# Designing a minibinder for the cysteine loop of an HMA domain

A cysteine sits in a loop at the edge of this site, just before a helix that carries a histidine and another cysteine. The target is an HMA domain-containing protein from Comamonadaceae, possibly shown here as a single domain, and the binder is an 82-residue minibinder.

Target sequence: MKYSFHVEGMTCEHCEKAVVRAVRQLDRSAQVLADRTQNKVEVESSASAQDITQAIADEGYKVVA

Starting binder: SLEERQARRRARKFLRKVRAFAEENGLRRVLRRVRAARRAVDHGPVREVIRQLKDLLAAIPEDQEPYRSLAQNHIRAFRELQ

A model of the two together, with the target as the first chain:
């Protein structure tokens, strides 16, 4: 399934990589694109949106939508 | 509130990571600030948590991402609870 999340708090390149890692720890085959300039994280994964949102939030980034 | 409990839980996770980083790099001032911030997260009011997280942010070396950005994010999350 493909998701697009609005994510705040990615203020650096390391922050984008941390989001990617957090989602891949949940689903190792996930395809993840984190773009801090658009506050956007695009995910292709079999994981639920709720689980992905929680994984991102637990790393300290705010999922708005 | 649920939001406050979640913010405190996430802050504790963050502080464990900063503690490990400070221990690995011998950053004694950062470690002291982590301990103070942890006490505030566990026992203190939101305004004290914010104060201690700001002191921690100031102690983290300027080139240490993602720790500086995460400190700012947690400060913002607690400010939103006020």
């Amino acid at each position: 399934m493909k998701y697009s999340f609005h994510v705040e708090g990615m203020t650096c390149e390391h922050c984008e990589k941390a989001v990617v890692r957090a989602v891949r720890q949940l689903d190792r085959s996930a395809q993840v694109l984190a773009d801090r300039t658009q506050n956007k994280v695009e995910v292709e994964s079999s994981a639920s949106a709720q689980d992905i949102t929680q994984a991102i939030a637990d790393e300290g980034y705010k999922v708005v939508a | 509130s649920l939001e406050e409990r979640q913010a405190r839980r996430r802050a504790r996770k963050f502080l464990r990571k900063v503690r490990a980083f400070a221990e690995e790099n011998g950053l004694r001032r950062v470690l002291r600030r982590v301990r103070a911030a942890r006490r505030a997260v566990d026992h203190g009011p939101v305004r004290e948590v914010i104060r201690q997280l700001k002191d921690l942010l100031a102690a983290i070396p300027e080139d240490q991402e993602p720790y500086r950005s995460l400190a700012q994010n947690h400060i913002r999350a607690f400010r939103e609870l006020q």

Every structure here is a prediction, and every statement about binding is inferred from those predictions, with nothing measured.

At the start, binder helix 1 offers R9, R10, K13 and K17 to the target's acidic D58 and E59. Helix 4 runs past the target's loops, with E65 beside C12, S69 at T11, L70 against G60 and Y61, N73 at G9 and G60, and E80 paired with K62. Each candidate makes replacements in the current lead, the best binder so far, and is compared with it.

## The acidic patch and the cysteine loop

What happens with K17->H in helix 1 and S69->N in helix 4?

Result: Predicted binding is weaker. Binder K17 forms a salt bridge with target E59, and S69 hydrogen-bonds to target T11, but the candidate has no reliable pose. Histidine is shorter than lysine and mostly neutral, while asparagine is bulkier than serine, so either could be responsible.

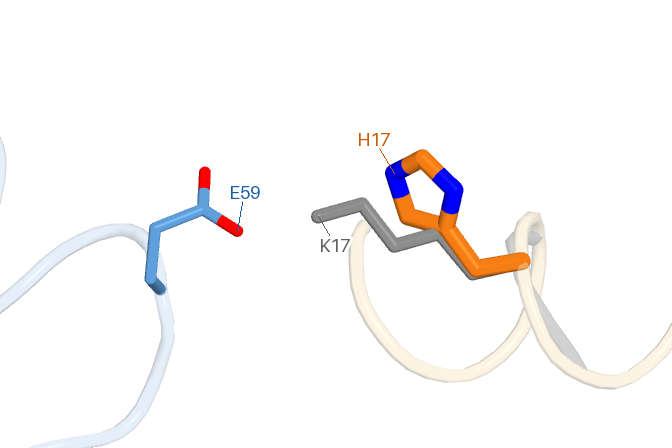
K17->H near target E59, with the old side chain gray, the new one orange and target residues blue. The close-ups each come from a single predicted structure, whose polar contacts are dashed; a bond that most other predictions lack is treated as absent in the text.

How does the binder fare with V18->A in helix 1 and S69->A?

Result: Predicted affinity increases, and this becomes the current lead. Binder position 18 makes no lasting target contact as either residue. A69 gives up the hydrogen bond to target T11 and lightly brushes G9, T11 and C15. That bond appears dispensable, although the gain cannot be assigned to either replacement alone.

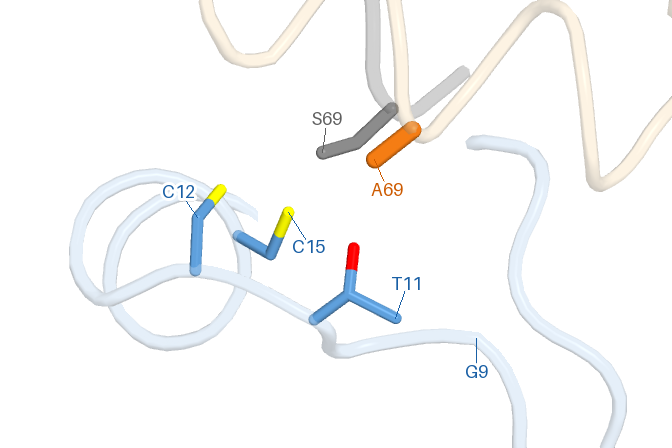
S69->A beside target G9, T11, C12 and C15.

## Helix 2

What does R38->K do?

Result: Predicted binding is stronger, so K38 joins both alanines in the current lead. The positive charge is retained, and neither side chain contacts the target consistently. The contacts do not explain this gain.

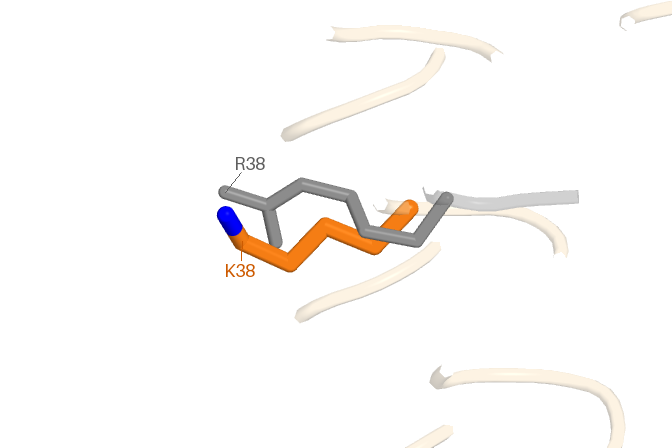
R38->K, with no target residue near enough to be drawn.

## Loop contacts and flanking charges

What follows from A69->G, which removes a methyl group?

Result: Predicted affinity decreases sharply. Binder A69 grazes target G9, T11, C12 and C15 in the current lead, whereas glycine grazes only T11. A new hydrogen bond from binder E65 to T11 does not compensate. The methyl probably fills a small space against the loop, and glycine may also loosen helix 4.

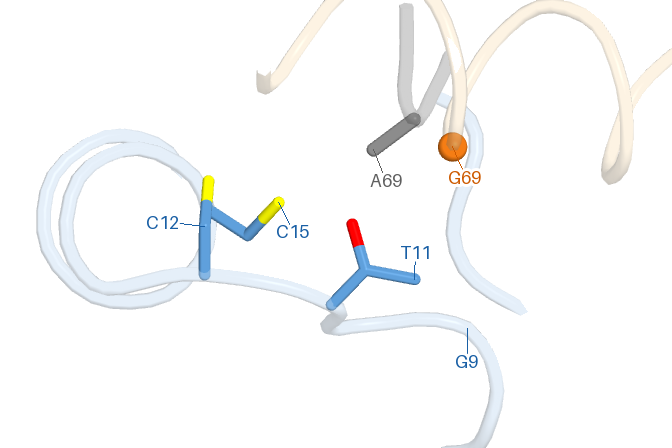
A69->G facing target G9, T11, C12 and C15.

What is the effect of R9->Q with K17->Y, both in helix 1?

Result: Predicted binding is much weaker, and the binder cannot be placed with confidence. R9 pairs with target D58, and K17 with target E59. Both new residues are neutral, so lost attraction to the acidic patch is a likely cause, though their separate shares are unknown.

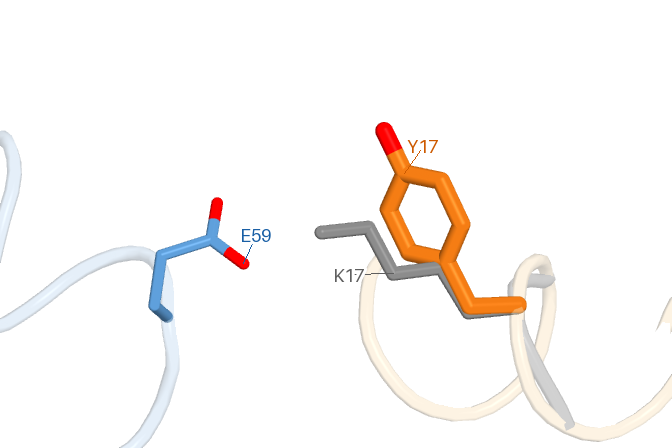
K17->Y near target E59.

How do E65->D and E80->Y, toward opposite ends of helix 4, affect the design?

Result: There is a large decrease in predicted affinity. Binder E65 rests against target C12, and E80 forms a salt bridge with target K62; the candidate's arrangement is uncertain. Aspartate keeps the charge with less reach, while tyrosine removes the charge opposite K62. Either change might undermine the fit.

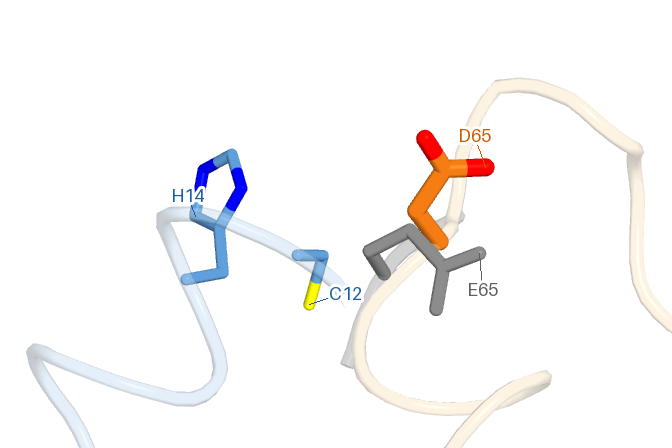
E65->D near target C12 and H14.

What comes of pairing R9->K with L70->F?

Result: Predicted binding becomes far weaker, with no dependable model of the complex. Lysine keeps the charge that binder R9 offers target D58 but lacks arginine's broad hydrogen-bonding group. A rigid phenyl ring may not fit where L70 lies against target G60 and Y61. The candidate does not separate these possibilities.

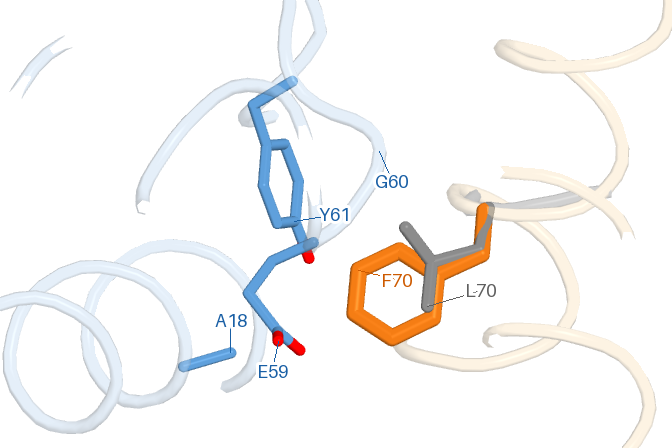
L70->F among target A18, E59, G60 and Y61.

## The middle of helix 4

How does A69->I perform beside the cysteine loop?

Result: Predicted affinity decreases steeply. Alanine's light contacts with target G9, T11, C12 and C15 give way to an uncertain pose. Isoleucine branches right next to the backbone and probably needs more room than the loop allows.

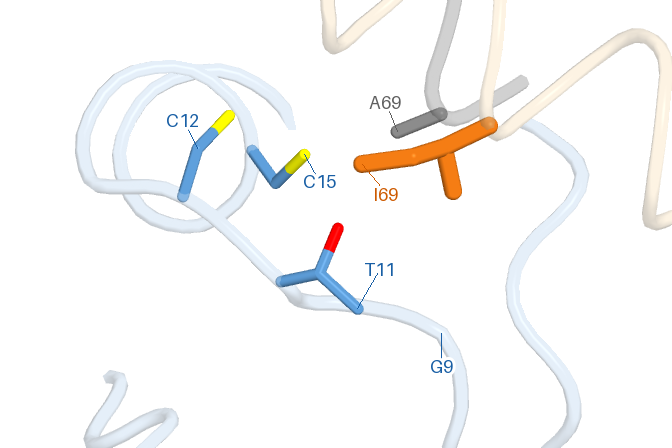
A69->I beside target G9, T11, C12 and C15.

And A69->L, with its branch one carbon farther out?

Result: Here too, predicted binding is much weaker, and no reliable pose emerges. Moving the branch does not restore alanine's fit against the target loop. Taken with glycine and isoleucine, this suggests that binder position 69 needs a side chain, but only a small one.

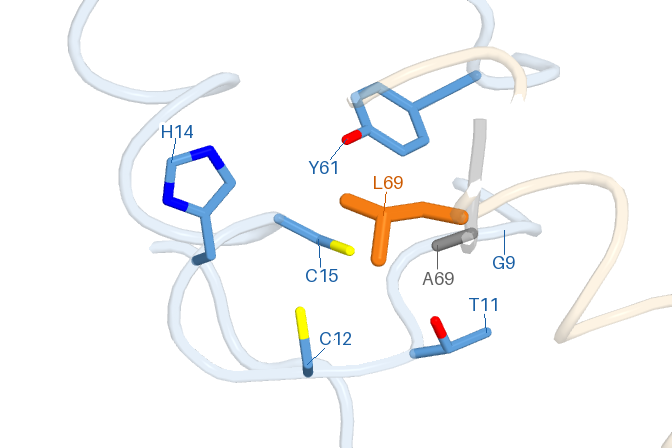
A69->L near target G9, T11, C12, H14, C15 and Y61.

What happens when N73->R introduces a long, positive side chain?

Result: Predicted affinity decreases greatly, and the binder's placement becomes doubtful. N73 lies against target G9 and hydrogen-bonds to the backbone of G9 and G60. Glycines leave their backbone accessible to a compact amide. Arginine can donate hydrogen bonds too, but is probably too long to make these ones.

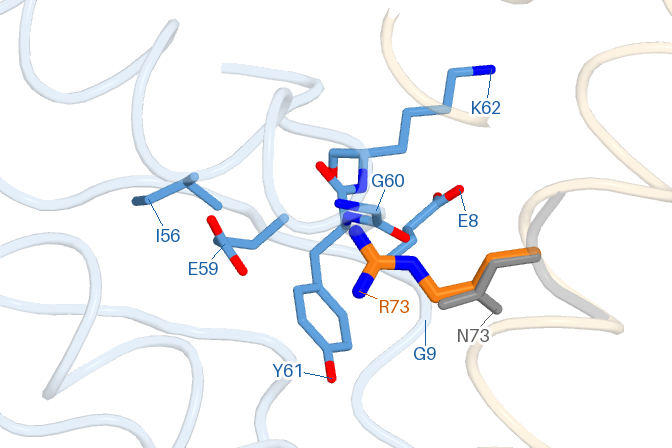
N73->R near target E8, G9, E59, G60, Y61 and K62.

What does L70->E do at the neighboring target surface?

Result: The candidate has far weaker predicted binding and no trustworthy pose. Binder L70 provides a nonpolar surface against target G60 and Y61. Glutamate would put a charge in that sheltered spot, near acidic target E59, which plausibly costs both packing and favorable contact with water.

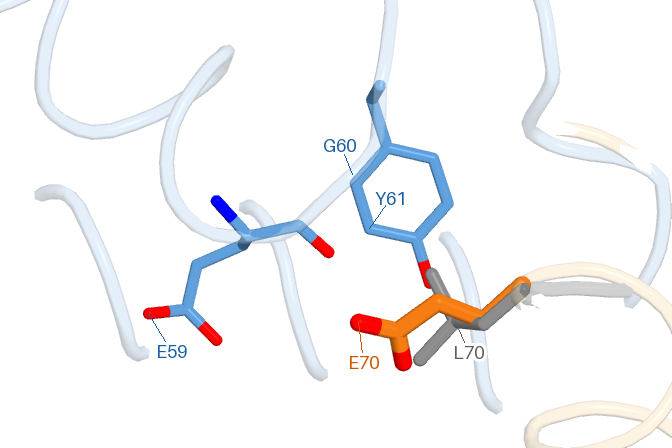
L70->E beside target E59, G60 and Y61.

How does the combination of N73->Y and E80->Q fare?

Result: Predicted affinity again decreases by a wide margin, leaving the arrangement unresolved. Tyrosine puts a large ring where binder N73 meets the backbone of target G9 and G60. Glutamine keeps the approximate shape of E80 but cannot form its salt bridge with target K62. Both are plausible losses.

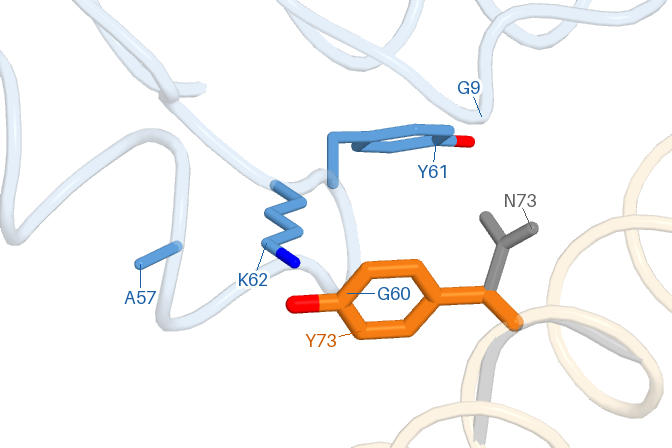
N73->Y near target G9, A57, G60, Y61 and K62.

## The target's helices and nearby contacts

What is the effect of P66->Y near the start of helix 4?

Result: Predicted binding is much stronger, and Y66 is carried into the current lead. Proline rests only against target H14, while tyrosine lies against target H14, C15 and A18. Its broad ring covers more of this helix, and that added packing is the likely source of the gain.

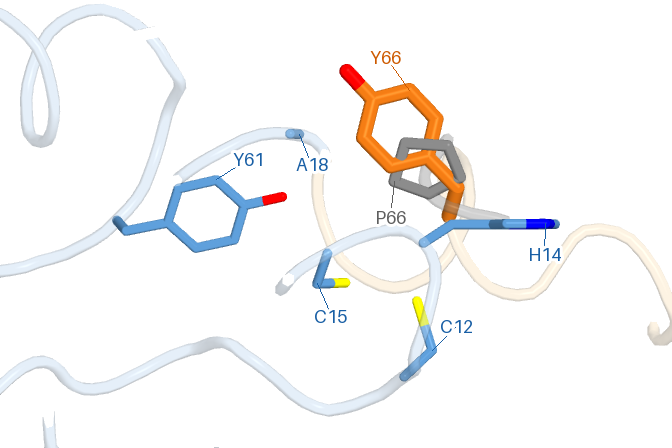
P66->Y beside target C12, H14, C15, A18 and Y61.

What follows from K13->R in helix 1 together with E80->F?

Result: A large decrease in predicted affinity follows, with no confident placement of the binder. K13 pairs with target E59, and arginine could in principle do the same. Phenylalanine cannot replace the salt bridge from E80 to target K62. That makes position 80 a suspect, but it is never changed alone.

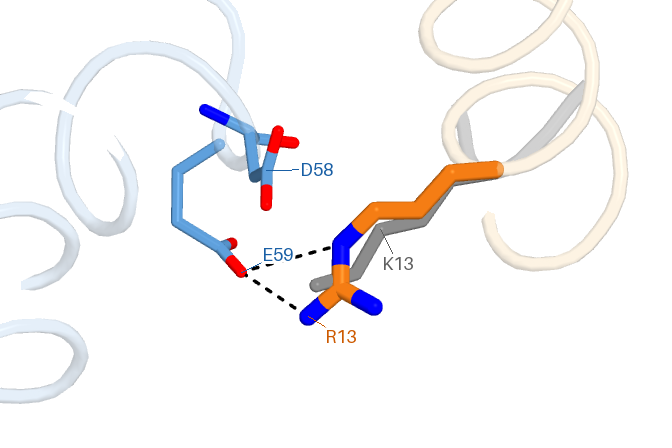
K13->R near target D58 and E59.

How does Q6->H, early in helix 1, compare?

Result: Predicted binding is about the same, and the current lead keeps Q6. Glutamine only skims target Q54, and histidine makes no persistent contact. This peripheral touch seems to contribute little.

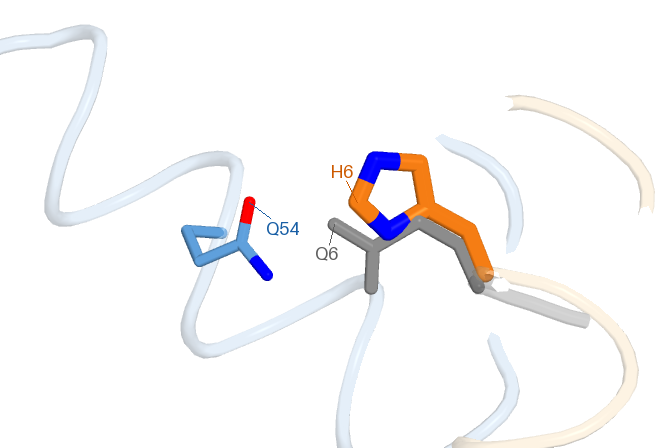
Q6->H near target Q54.

What happens with N73->S, a smaller polar residue?

Result: Predicted binding is far weaker, and the pose is unreliable. Serine's short hydroxyl side chain probably cannot reproduce asparagine's bonds to the backbone of target G9 and G60. Since larger residues also fare poorly here, the position appears to need the amide's particular reach and geometry.

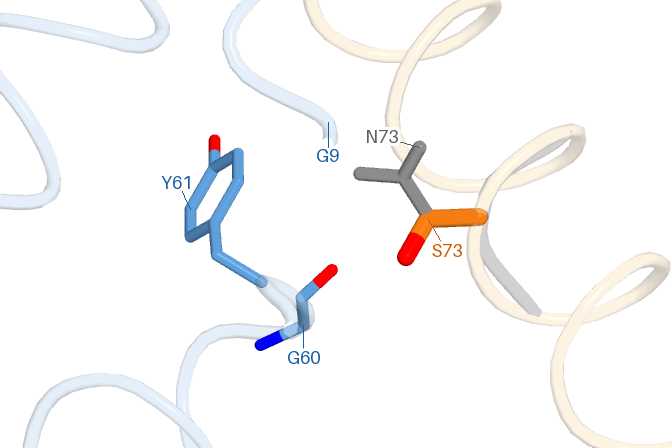
N73->S near target G9, G60 and Y61.

What do R10->K and E65->Q do together?

Result: Predicted affinity decreases heavily, and the complex has no well-defined arrangement. Binder R10 lies against target A57 and D58 and forms a salt bridge with D58, while E65 rests on target C12. Lysine loses arginine's flat end group, and glutamine loses glutamate's charge. Either difference may matter, however conservative it looks.

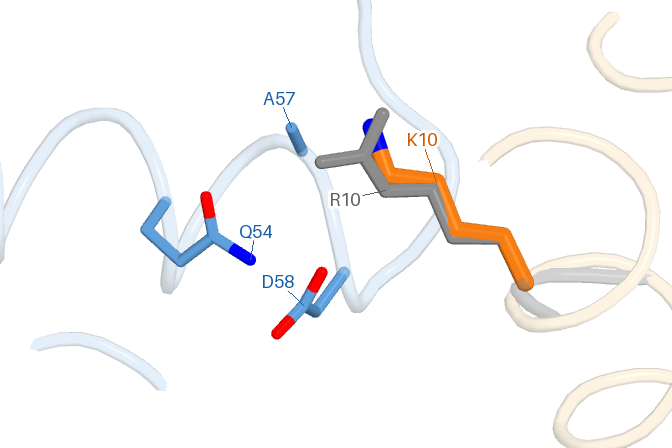
R10->K near target Q54, A57 and D58.

How does E65->G fare on its own?

Result: Predicted binding is weaker. Glutamate's packing against target C12 shrinks to a slight touch with glycine. The side chain thus appears useful, although lost packing, lost charge and a more flexible backbone cannot be told apart.

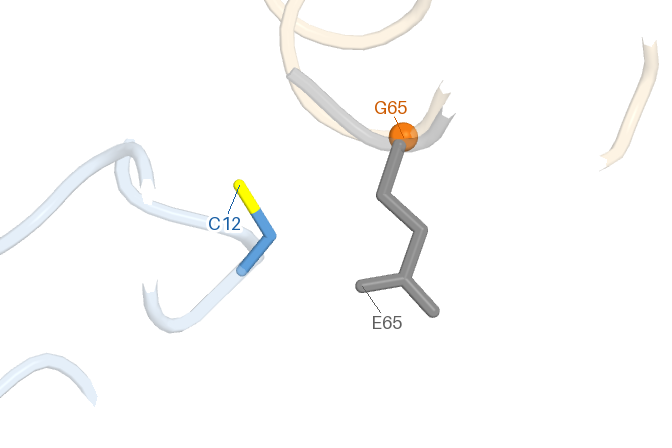
E65->G beside target C12.

What is the outcome of Y66->F with R76->Y, both in helix 4?

Result: Predicted affinity decreases greatly. F66 still lies against target H14, C15 and A18, as tyrosine does. In the current lead, R76 forms a salt bridge with target E8, whereas Y76 makes no lasting target contact. The lost bridge is the more visible explanation, but a role for the Y66 hydroxyl is not excluded.

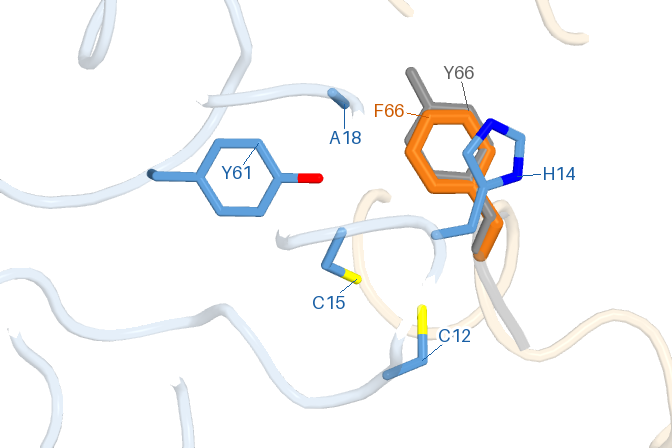
Y66->F beside target C12, H14, C15, A18 and Y61.

## The whole interface

The best design carries V18->A, R38->K, P66->Y and S69->A. Its predicted binding is much stronger than the starting binder's, and its interface is modelled with confidence.

Final binder: SLEERQARRRARKFLRKARAFAEENGLRRVLRRVRAAKRAVDHGPVREVIRQLKDLLAAIPEDQEYYRALAQNHIRAFRELQ

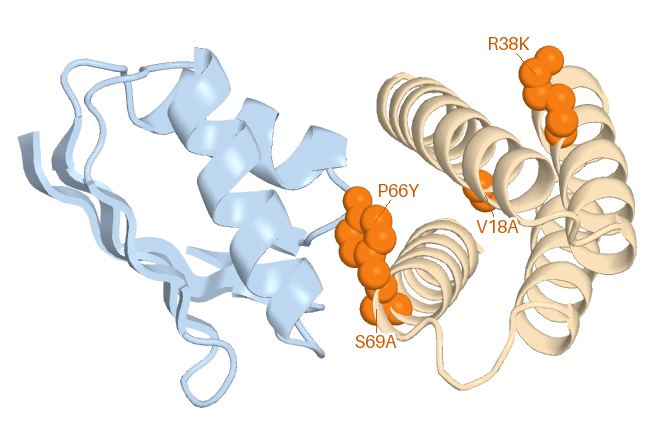
The final complex, with the target pale blue, the binder pale orange and side chains that differ from the start as orange spheres.

The predictions favor a close-fitting helix 4. Binder position 66 benefits from tyrosine's ring across target H14, C15 and A18. Position 69 suits a small residue, with alanine preferred to glycine, isoleucine or leucine. Position 70 favors nonpolar leucine against target Y61, position 73 favors asparagine at the backbone of target G9 and G60, and position 65 favors glutamate against target C12.

Around this center, the predictions favor complementary charges: binder R9 and R10 at target D58, K13 and K17 at target E59, R76 at target E8, and E80 at target K62. These residues are changed only in paired replacements, so their individual importance is less certain. Binder A18 and K38 are retained without any lasting target contact.

The changes to avoid, by these predictions, are bulk at 69, glycine at 65 or 69, a negative charge at 70, and a longer or shorter side chain at 73. The surrounding salt bridges are best left intact, since even the candidates that swap lysine and arginine there, each alongside another replacement, have much weaker predicted binding.